# A nanobody interface with 5-oxoprolinase subunit PxpB

The target was 5-oxoprolinase subunit PxpB: MNPTISPVGDSAISIEFGQVIDPKINQRIRQTVAGIESLHLEGIIEMVPTYCALLIQYDALRYTYAELCRILEPICTQPIQSDESELVTVVEIPTVYGGEFGPDLGFVASHNHLTEADVVSIHSGTDYLVYMMGFIPGFTYLGGMDPCIATPRLSSPRTHIPAGSVGIAGEQTGTYPSDSPGGWQIIGRTPLSMYDESREQAALLKAGDYVRYVPIDESVFHCIKKLGTSFKPVVHHVKAGDLRGGK

The starting nanobody, numbered sequentially along its chain, was: QVQLQESGGGLVQAGDSLRLSCTTSGSIFRFLEMGWFRQAPGEEREFGASISFFGDTYYADSVKGRFTISRDNAKNTVYLQMNSLKAEDTAVYYCAANRGPWALTVDGADYWGQGTQVTVSS

All structures and binding effects described here were predicted by computer, and none was measured.

## CDR1 and the target surface around Leu55

Round 1 changed the nanobody's arginine 30 to tyrosine and glycine 108 to leucine. With these edits, the predicted association with the target seemed to improve. In CDR1, Arg30 had only grazed the target's Thr50, whereas Tyr30 rested against Thr50 and Leu55. In CDR3, Leu108 turned a faint contact with the target's Pro181 into real packing, although the binder's Arg99 left the target's Ile136.

Both new side chains offered nonpolar surface to largely nonpolar partners, a plausible source of the gain, but their separate contributions were unknown. This variant became the current lead.

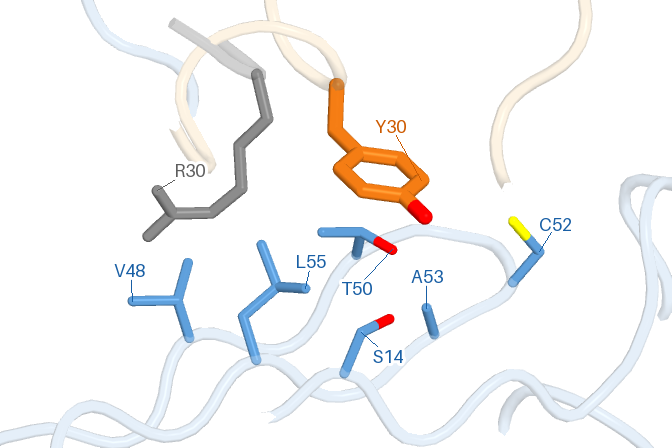
Arginine 30 to tyrosine near the target's Thr50, Ala53 and Leu55, with the old side chain gray, the new one orange and target residues blue. Only one of the repeated predictions is pictured each time, with dashes for its possible hydrogen bonds; a bond that most other predictions lack is treated as absent in the text.

Round 2 changed tyrosine 30 to alanine and, in CDR2, aspartate 56 to alanine. As a result, predicted affinity decreased. Ala30 lost the target's Leu55 and scarcely reached Thr50, while Ala56 gave up the aspartate's marginal contact with the target's Ala169 and Gly170. A methyl group covers far less surface than a ring, which made position 30 the likelier cause, though neither edit was tested alone. The current lead stayed.

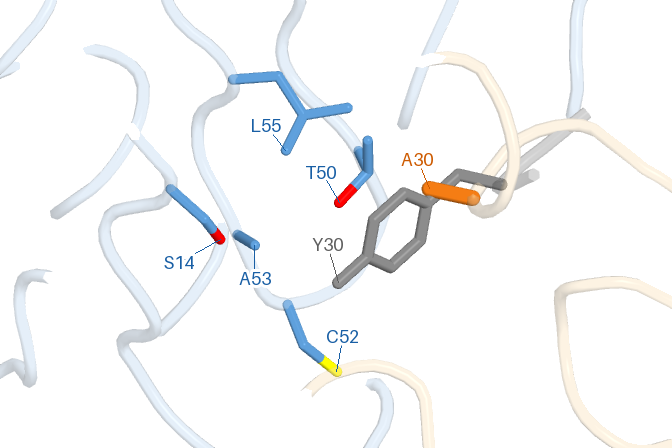
Tyrosine 30 to alanine, with the target's Ser14, Thr50, Ala53 and Leu55.

Round 3 changed serine 27 to phenylalanine and arginine 99 to tryptophan. In simulations of the complex, this variant bound about as favorably as the current lead. Phe27 in CDR1 lay against the target's Leu55, as the serine had, and Trp99 in CDR3 took over the arginine's contact with the target's Phe135. Elsewhere in the binder, Tyr30 gained a hydrogen bond to the target's Glu16, and Ile28 came away from Phe135. The larger rings found no new partners, which may explain why they brought no net benefit. Neither was kept.

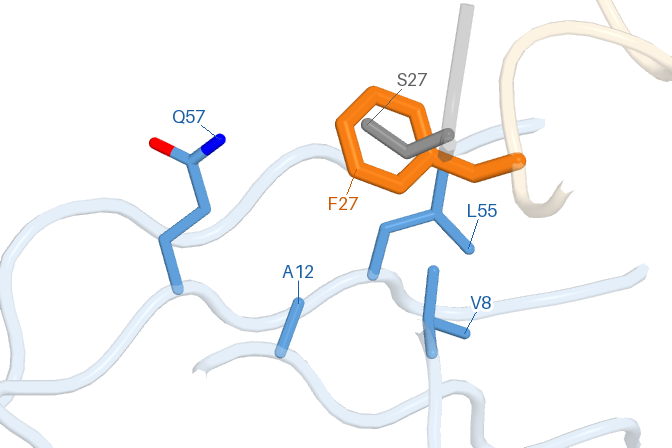
Serine 27 to phenylalanine beside the target's Val8 and Leu55.

## The target's aromatic residues

Round 4 changed phenylalanine 53 to aspartate and phenylalanine 54 to leucine, both in CDR2. With these edits introduced, the computed affinity held roughly steady. Phe53 had nestled against the target's Tyr51, Met132 and Tyr141. Asp53 retained only Tyr141 but added a hydrogen bond to it, and Leu54 preserved the contacts with the target's Tyr51 and Gln172. The binder's Trp102 also traded the target's Pro181 for Tyr176.

A tyrosine offers a hydroxyl as well as a ring, so a polar bond may have compensated for lost packing. The current lead kept both phenylalanines.

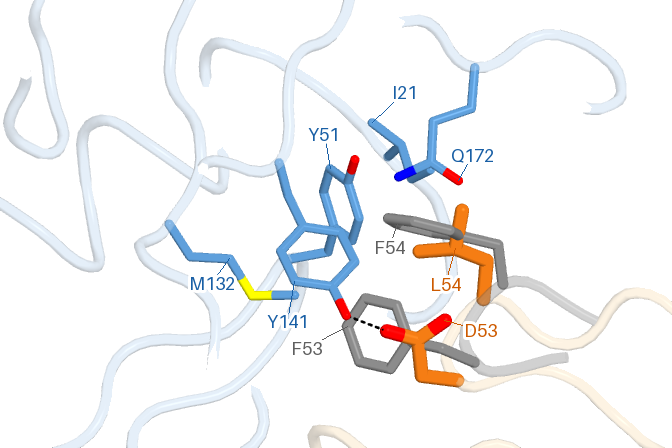
Phenylalanine 53 to aspartate and phenylalanine 54 to leucine among the target's Tyr51, Met132, Tyr141 and Gln172.

The round 5 variant, arginine 99 to lysine, was built from the current lead. It was predicted to be neither a stronger nor a weaker binder. Lys99 leaned on the target's Phe135 just as arginine had, and the bond from the binder's Tyr30 to the target's Glu16 appeared again. Arginine, lysine and tryptophan can all lay hydrocarbon against a ring, so position 99 seemed to need no particular head group. Arginine was retained.

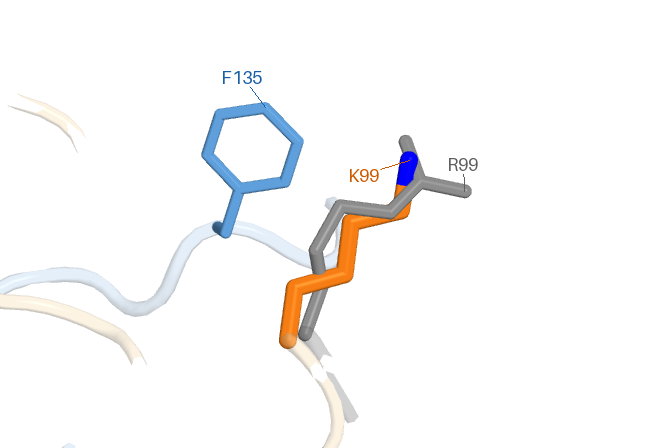
Arginine 99 to lysine next to the target's Phe135.

## Around the target's Arg153

Round 6 tested serine 52 to methionine in CDR2. Predicted affinity for the target improved greatly. Ser52 had made no lasting target contact, and Met52 merely brushed the target's Arg153. Elsewhere, the binder's Ala103 settled against Arg153 and its Tyr30 bonded to the target's Glu16, while its Pro101 lost a backbone hydrogen bond to the target's Trp184.

These contacts did not explain so large a gain, especially as the Glu16 bond had also appeared in rounds with no net change. Methionine may have filled space between the binder's loops and steadied them. The variant became the current lead.

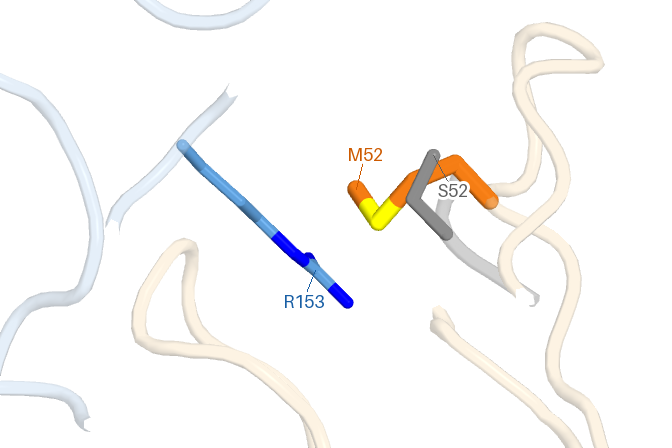
Serine 52 to methionine near the target's Arg153.

Round 7 changed tyrosine 58 to glutamine in CDR2 and threonine 105 to lysine in CDR3. With this pair, the modelled association seemed to deteriorate sharply. Tyr58 had lain against the target's Arg153, which Gln58 hardly reached, whereas Lys105 kept the threonine's contact with the target's Pro157. The binder's Met52 drew closer to Arg153, but CDR3 loosened: Trp102, Ala103 and Leu108 lost the target's Gly182, Arg153 and Pro157, respectively.

An aromatic face suits arginine's flat, positively charged end, so removing the ring was a plausible cause, though the lysine could also have contributed. Both edits were dropped.

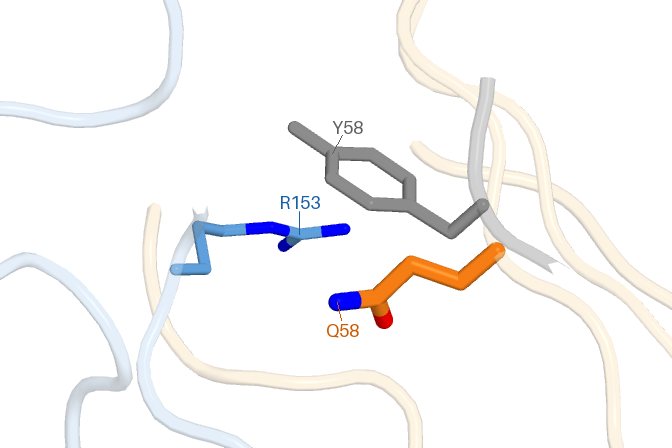
Tyrosine 58 to glutamine beside the target's Arg153.

## CDR3 and the target's proline-bearing loops

Round 8 changed tryptophan 102 to tyrosine and alanine 103 to serine. As a result of these CDR3 edits, computed affinity increased. Tyr102 kept the tryptophan's contacts with the target's Ile136, Ser180 and Pro181, but not Gly182. Ser103 stayed against the target's Pro157 and let go of Arg153.

The contacts therefore did not account for the gain. A smaller ring and a more polar neighbor may have fitted these loops more comfortably, but neither edit could be credited alone. Both entered the current lead.

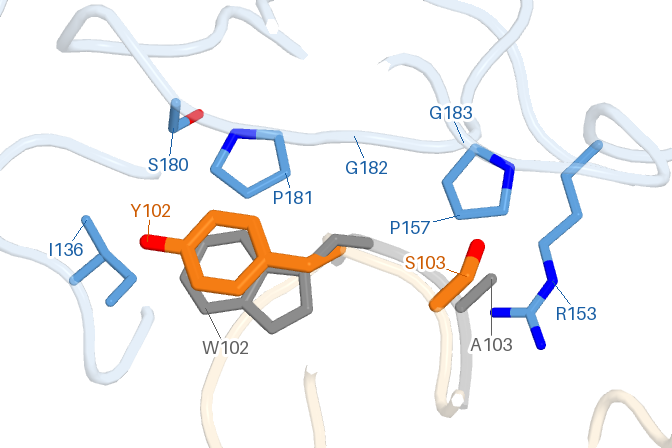
Tryptophan 102 to tyrosine and alanine 103 to serine, with the target's Ile136, Arg153, Pro157, Ser180 and Pro181.

Round 9 changed tyrosine 30 to asparagine and proline 101 to valine. In the modelled complex, this variant bound less favorably than the current lead. By now Tyr30 was hydrogen-bonded to the target's Ser14 and Glu16 and fitted against Glu16, Thr50, Ala53 and Leu55. Asn30 only skimmed the target's Thr50, Leu55 and Met132. Val101 kept the proline's contacts with the target's Phe139 and Tyr176, including the backbone bond to Tyr176, but exchanged Trp184 for Ile136. The binder's Phe31 picked up the target's Val48.

As in round 2, a shorter residue at position 30 apparently could not span the patch, although losing proline's rigidity may also have mattered. The current lead was unchanged.

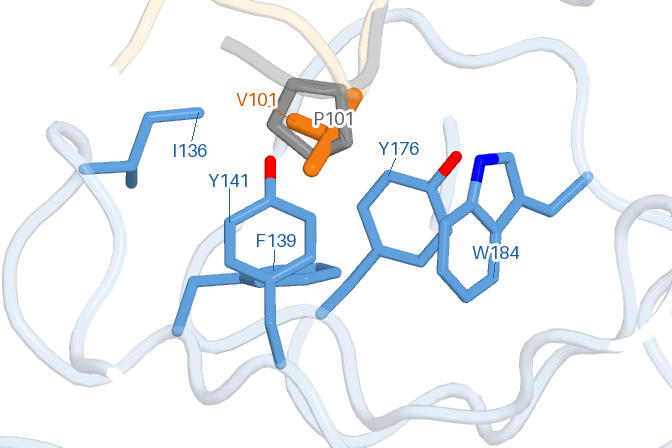
Proline 101 to valine among the target's Ile136, Phe139, Tyr176 and Trp184.

Round 10 changed tyrosine 58 to aspartate and tyrosine 102 to serine. With these edits introduced, predicted affinity fell steeply. Asp58 made no stable contact with the target, although its charge was opposite to that of the target's Arg153. Ser102 formed a hydrogen bond to the backbone of the target's Pro181 but gave up the ring's packing with Ile136, Ser180 and Pro181. The binder's Pro101 also lost its backbone bond to the target's Tyr176. Short polar groups seemed poor replacements for broad aromatic surfaces here, and both tyrosines stayed.

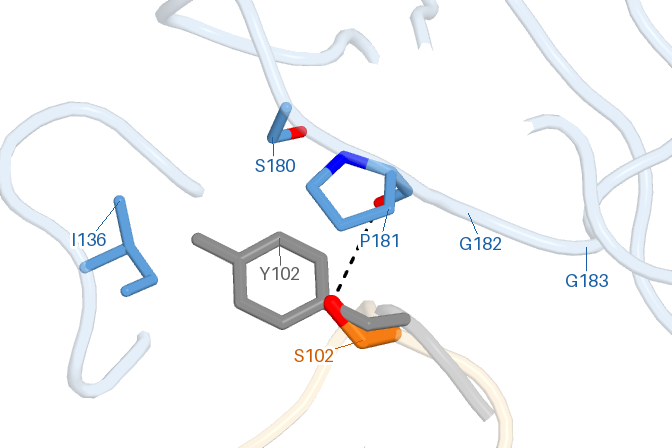
Tyrosine 102 to serine near the target's Ile136, Ser180 and Pro181.

The round 11 variant, leucine 108 to arginine, was made from the current lead. It was predicted to be much the weaker binder. Leu108 had bridged the target's Pro157 and Pro181, while Arg108 reached only Pro181, and the whole nanobody shifted. Its Val2 met the target's Val8 and Leu55 and its Phe29 met Gln19, but its Tyr30 lost the bonds to Ser14 and Glu16. A compact hydrophobic side chain probably suited the proline rings better than a long charged one. Leucine was kept.

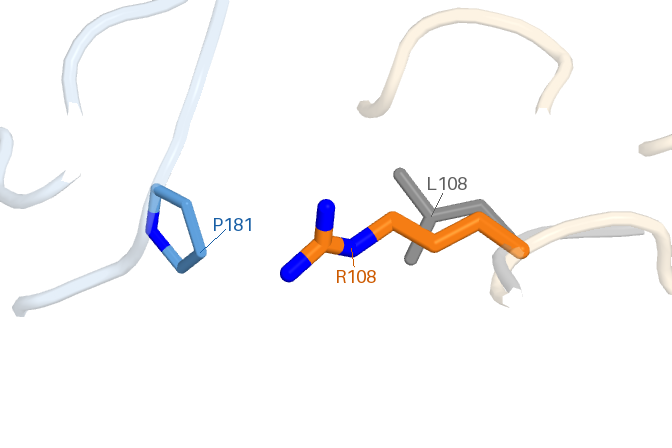
Leucine 108 to arginine at the target's Pro181, with the old binder laid onto the new pose.

## Contacts across the three loops

Round 12 tested glycine 26 to valine in CDR1. Predicted affinity worsened considerably. Gly26 had lightly touched the target's Val8, yet Val26 found no consistent partner, and the pose moved. The binder's Ser50 and Tyr58 formed hydrogen bonds to the target's Arg153, the latter to its backbone, and the binder's Phe53 reached the target's Ile21. Meanwhile, Tyr30 again parted from the target's Ser14 and Glu16.

Glycine permits backbone angles that a branched residue resists, so valine may have distorted the loop that presented Tyr30. The edit was discarded.

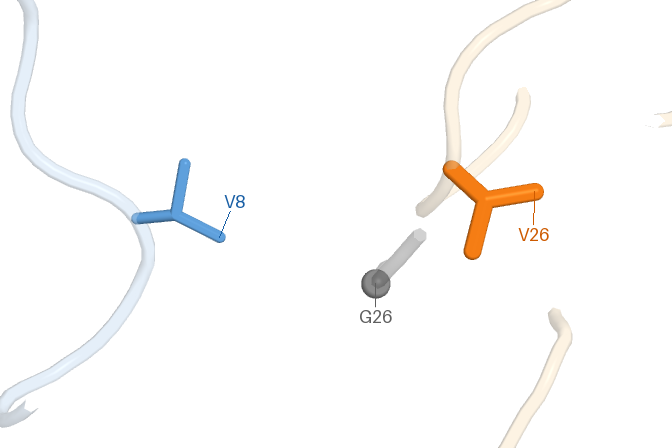
Glycine 26 to valine near the target's Val8.

Round 13 changed tyrosine 58 to isoleucine. With this edit, the predicted association seemed to weaken greatly. Ile58 still sat against the target's Arg153, which also gained packing from the binder's Met52 and a salt bridge from its Asp56. The binder's Leu108, however, lost the target's Pro157.

This round isolated position 58 and suggested that contact alone was insufficient. Glutamine, aspartate and isoleucine all lack the aromatic face that can interact with arginine's charge. Tyr58 remained in the current lead.

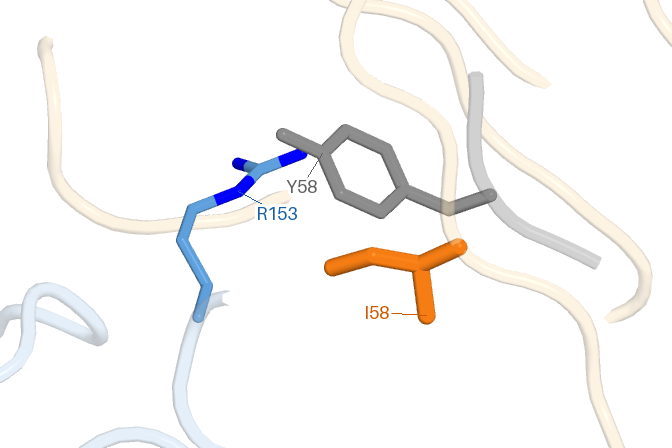
Tyrosine 58 to isoleucine against the target's Arg153.

Round 14 changed glutamate 33 to aspartate in CDR1 and aspartate 56 to phenylalanine in CDR2. As a result, computed affinity dropped sharply. Glu33 had formed a salt bridge with the target's Arg153, and Asp56 had sat at the fringe of the target's Ala169 and Gly170. The variant could not be placed reliably on the target, so its contacts were unknown. The shorter acid may have fallen short of Arg153, or the new ring may have crowded the target loop. Neither edit was carried forward.

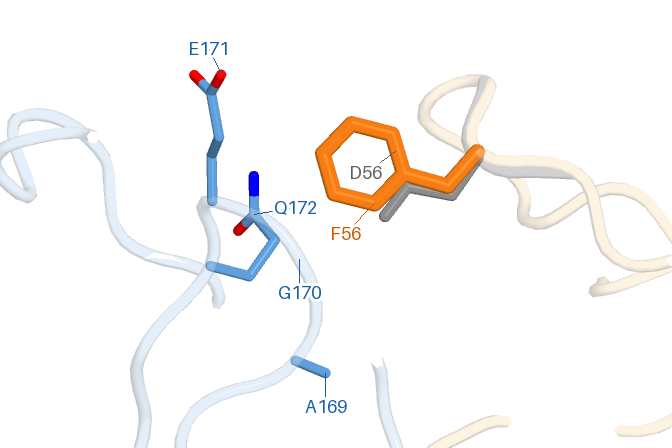
Aspartate 56 to phenylalanine near the target's Ala169, Gly170, Glu171 and Gln172, with the variant laid onto the earlier design's pose.

Round 15 changed phenylalanine 31 to glycine in CDR1 and glycine 100 to methionine in CDR3. In simulations, this variant bound far less favorably than the current lead. Phe31 had covered the target's Met132 and Gly134, whereas Gly31 offered only a backbone hydrogen bond to Tyr141. Gly100 had just grazed the target's Ile136 and Tyr141, and Met100 pressed against Tyr141, Gln172 and Trp184.

The binder's Ser103 gained a bond to the backbone of the target's Gly183, but its Phe53 left Tyr141, and its Tyr30 lost the Ser14 bond and the packing with Glu16. The missing ring, the added bulk or both may have displaced these neighbors. The current lead stood.

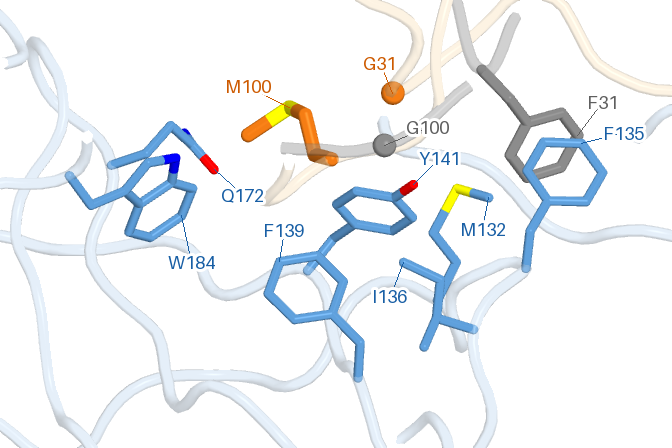
Phenylalanine 31 to glycine and glycine 100 to methionine, with the target's Met132, Ile136, Tyr141, Gln172 and Trp184.

## What the target wants from a binder

The best design was the round 8 variant, carrying Tyr30, Met52, Tyr102, Ser103 and Leu108. It was predicted to bind far better than the starting nanobody, with a confidently modelled interface.

Its sequence was: QVQLQESGGGLVQAGDSLRLSCTTSGSIFYFLEMGWFRQAPGEEREFGASIMFFGDTYYADSVKGRFTISRDNAKNTVYLQMNSLKAEDTAVYYCAANRGPYSLTVDLADYWGQGTQVTVSS

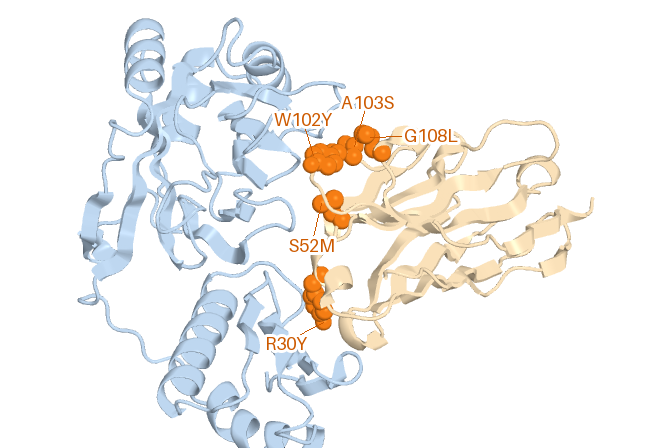
The final complex, with the target pale blue, the binder pale orange and side chains that differ from the start shown as orange spheres.

In CDR1, the predictions favored tyrosine at position 30, long enough to cover the target's Thr50 and Leu55 and bond to Ser14 and Glu16. Around the target's Arg153, they favored an aromatic ring at binder position 58 and methionine at 52, alongside the salt bridge from Glu33. In CDR3, they favored Tyr102 paired with Ser103, and a hydrophobic Leu108 against the target's Pro157 and Pro181. The binder's Phe31 and Pro101 supplied further packing, though, like Glu33, they were never tested alone. Positions 27, 53, 54 and 99 tolerated the replacements tried.

The predictions argued against valine at glycine 26, a positive charge at 108 and a nonaromatic residue at 58. Less directly, they discouraged shortening the side chains at 30, 31 and 33, using serine at 102, or adding bulk at 56 and 100. Overall, they favored well-placed rings and compact hydrophobic packing, and new polar bonds were of little help when those contacts or the pose were disturbed.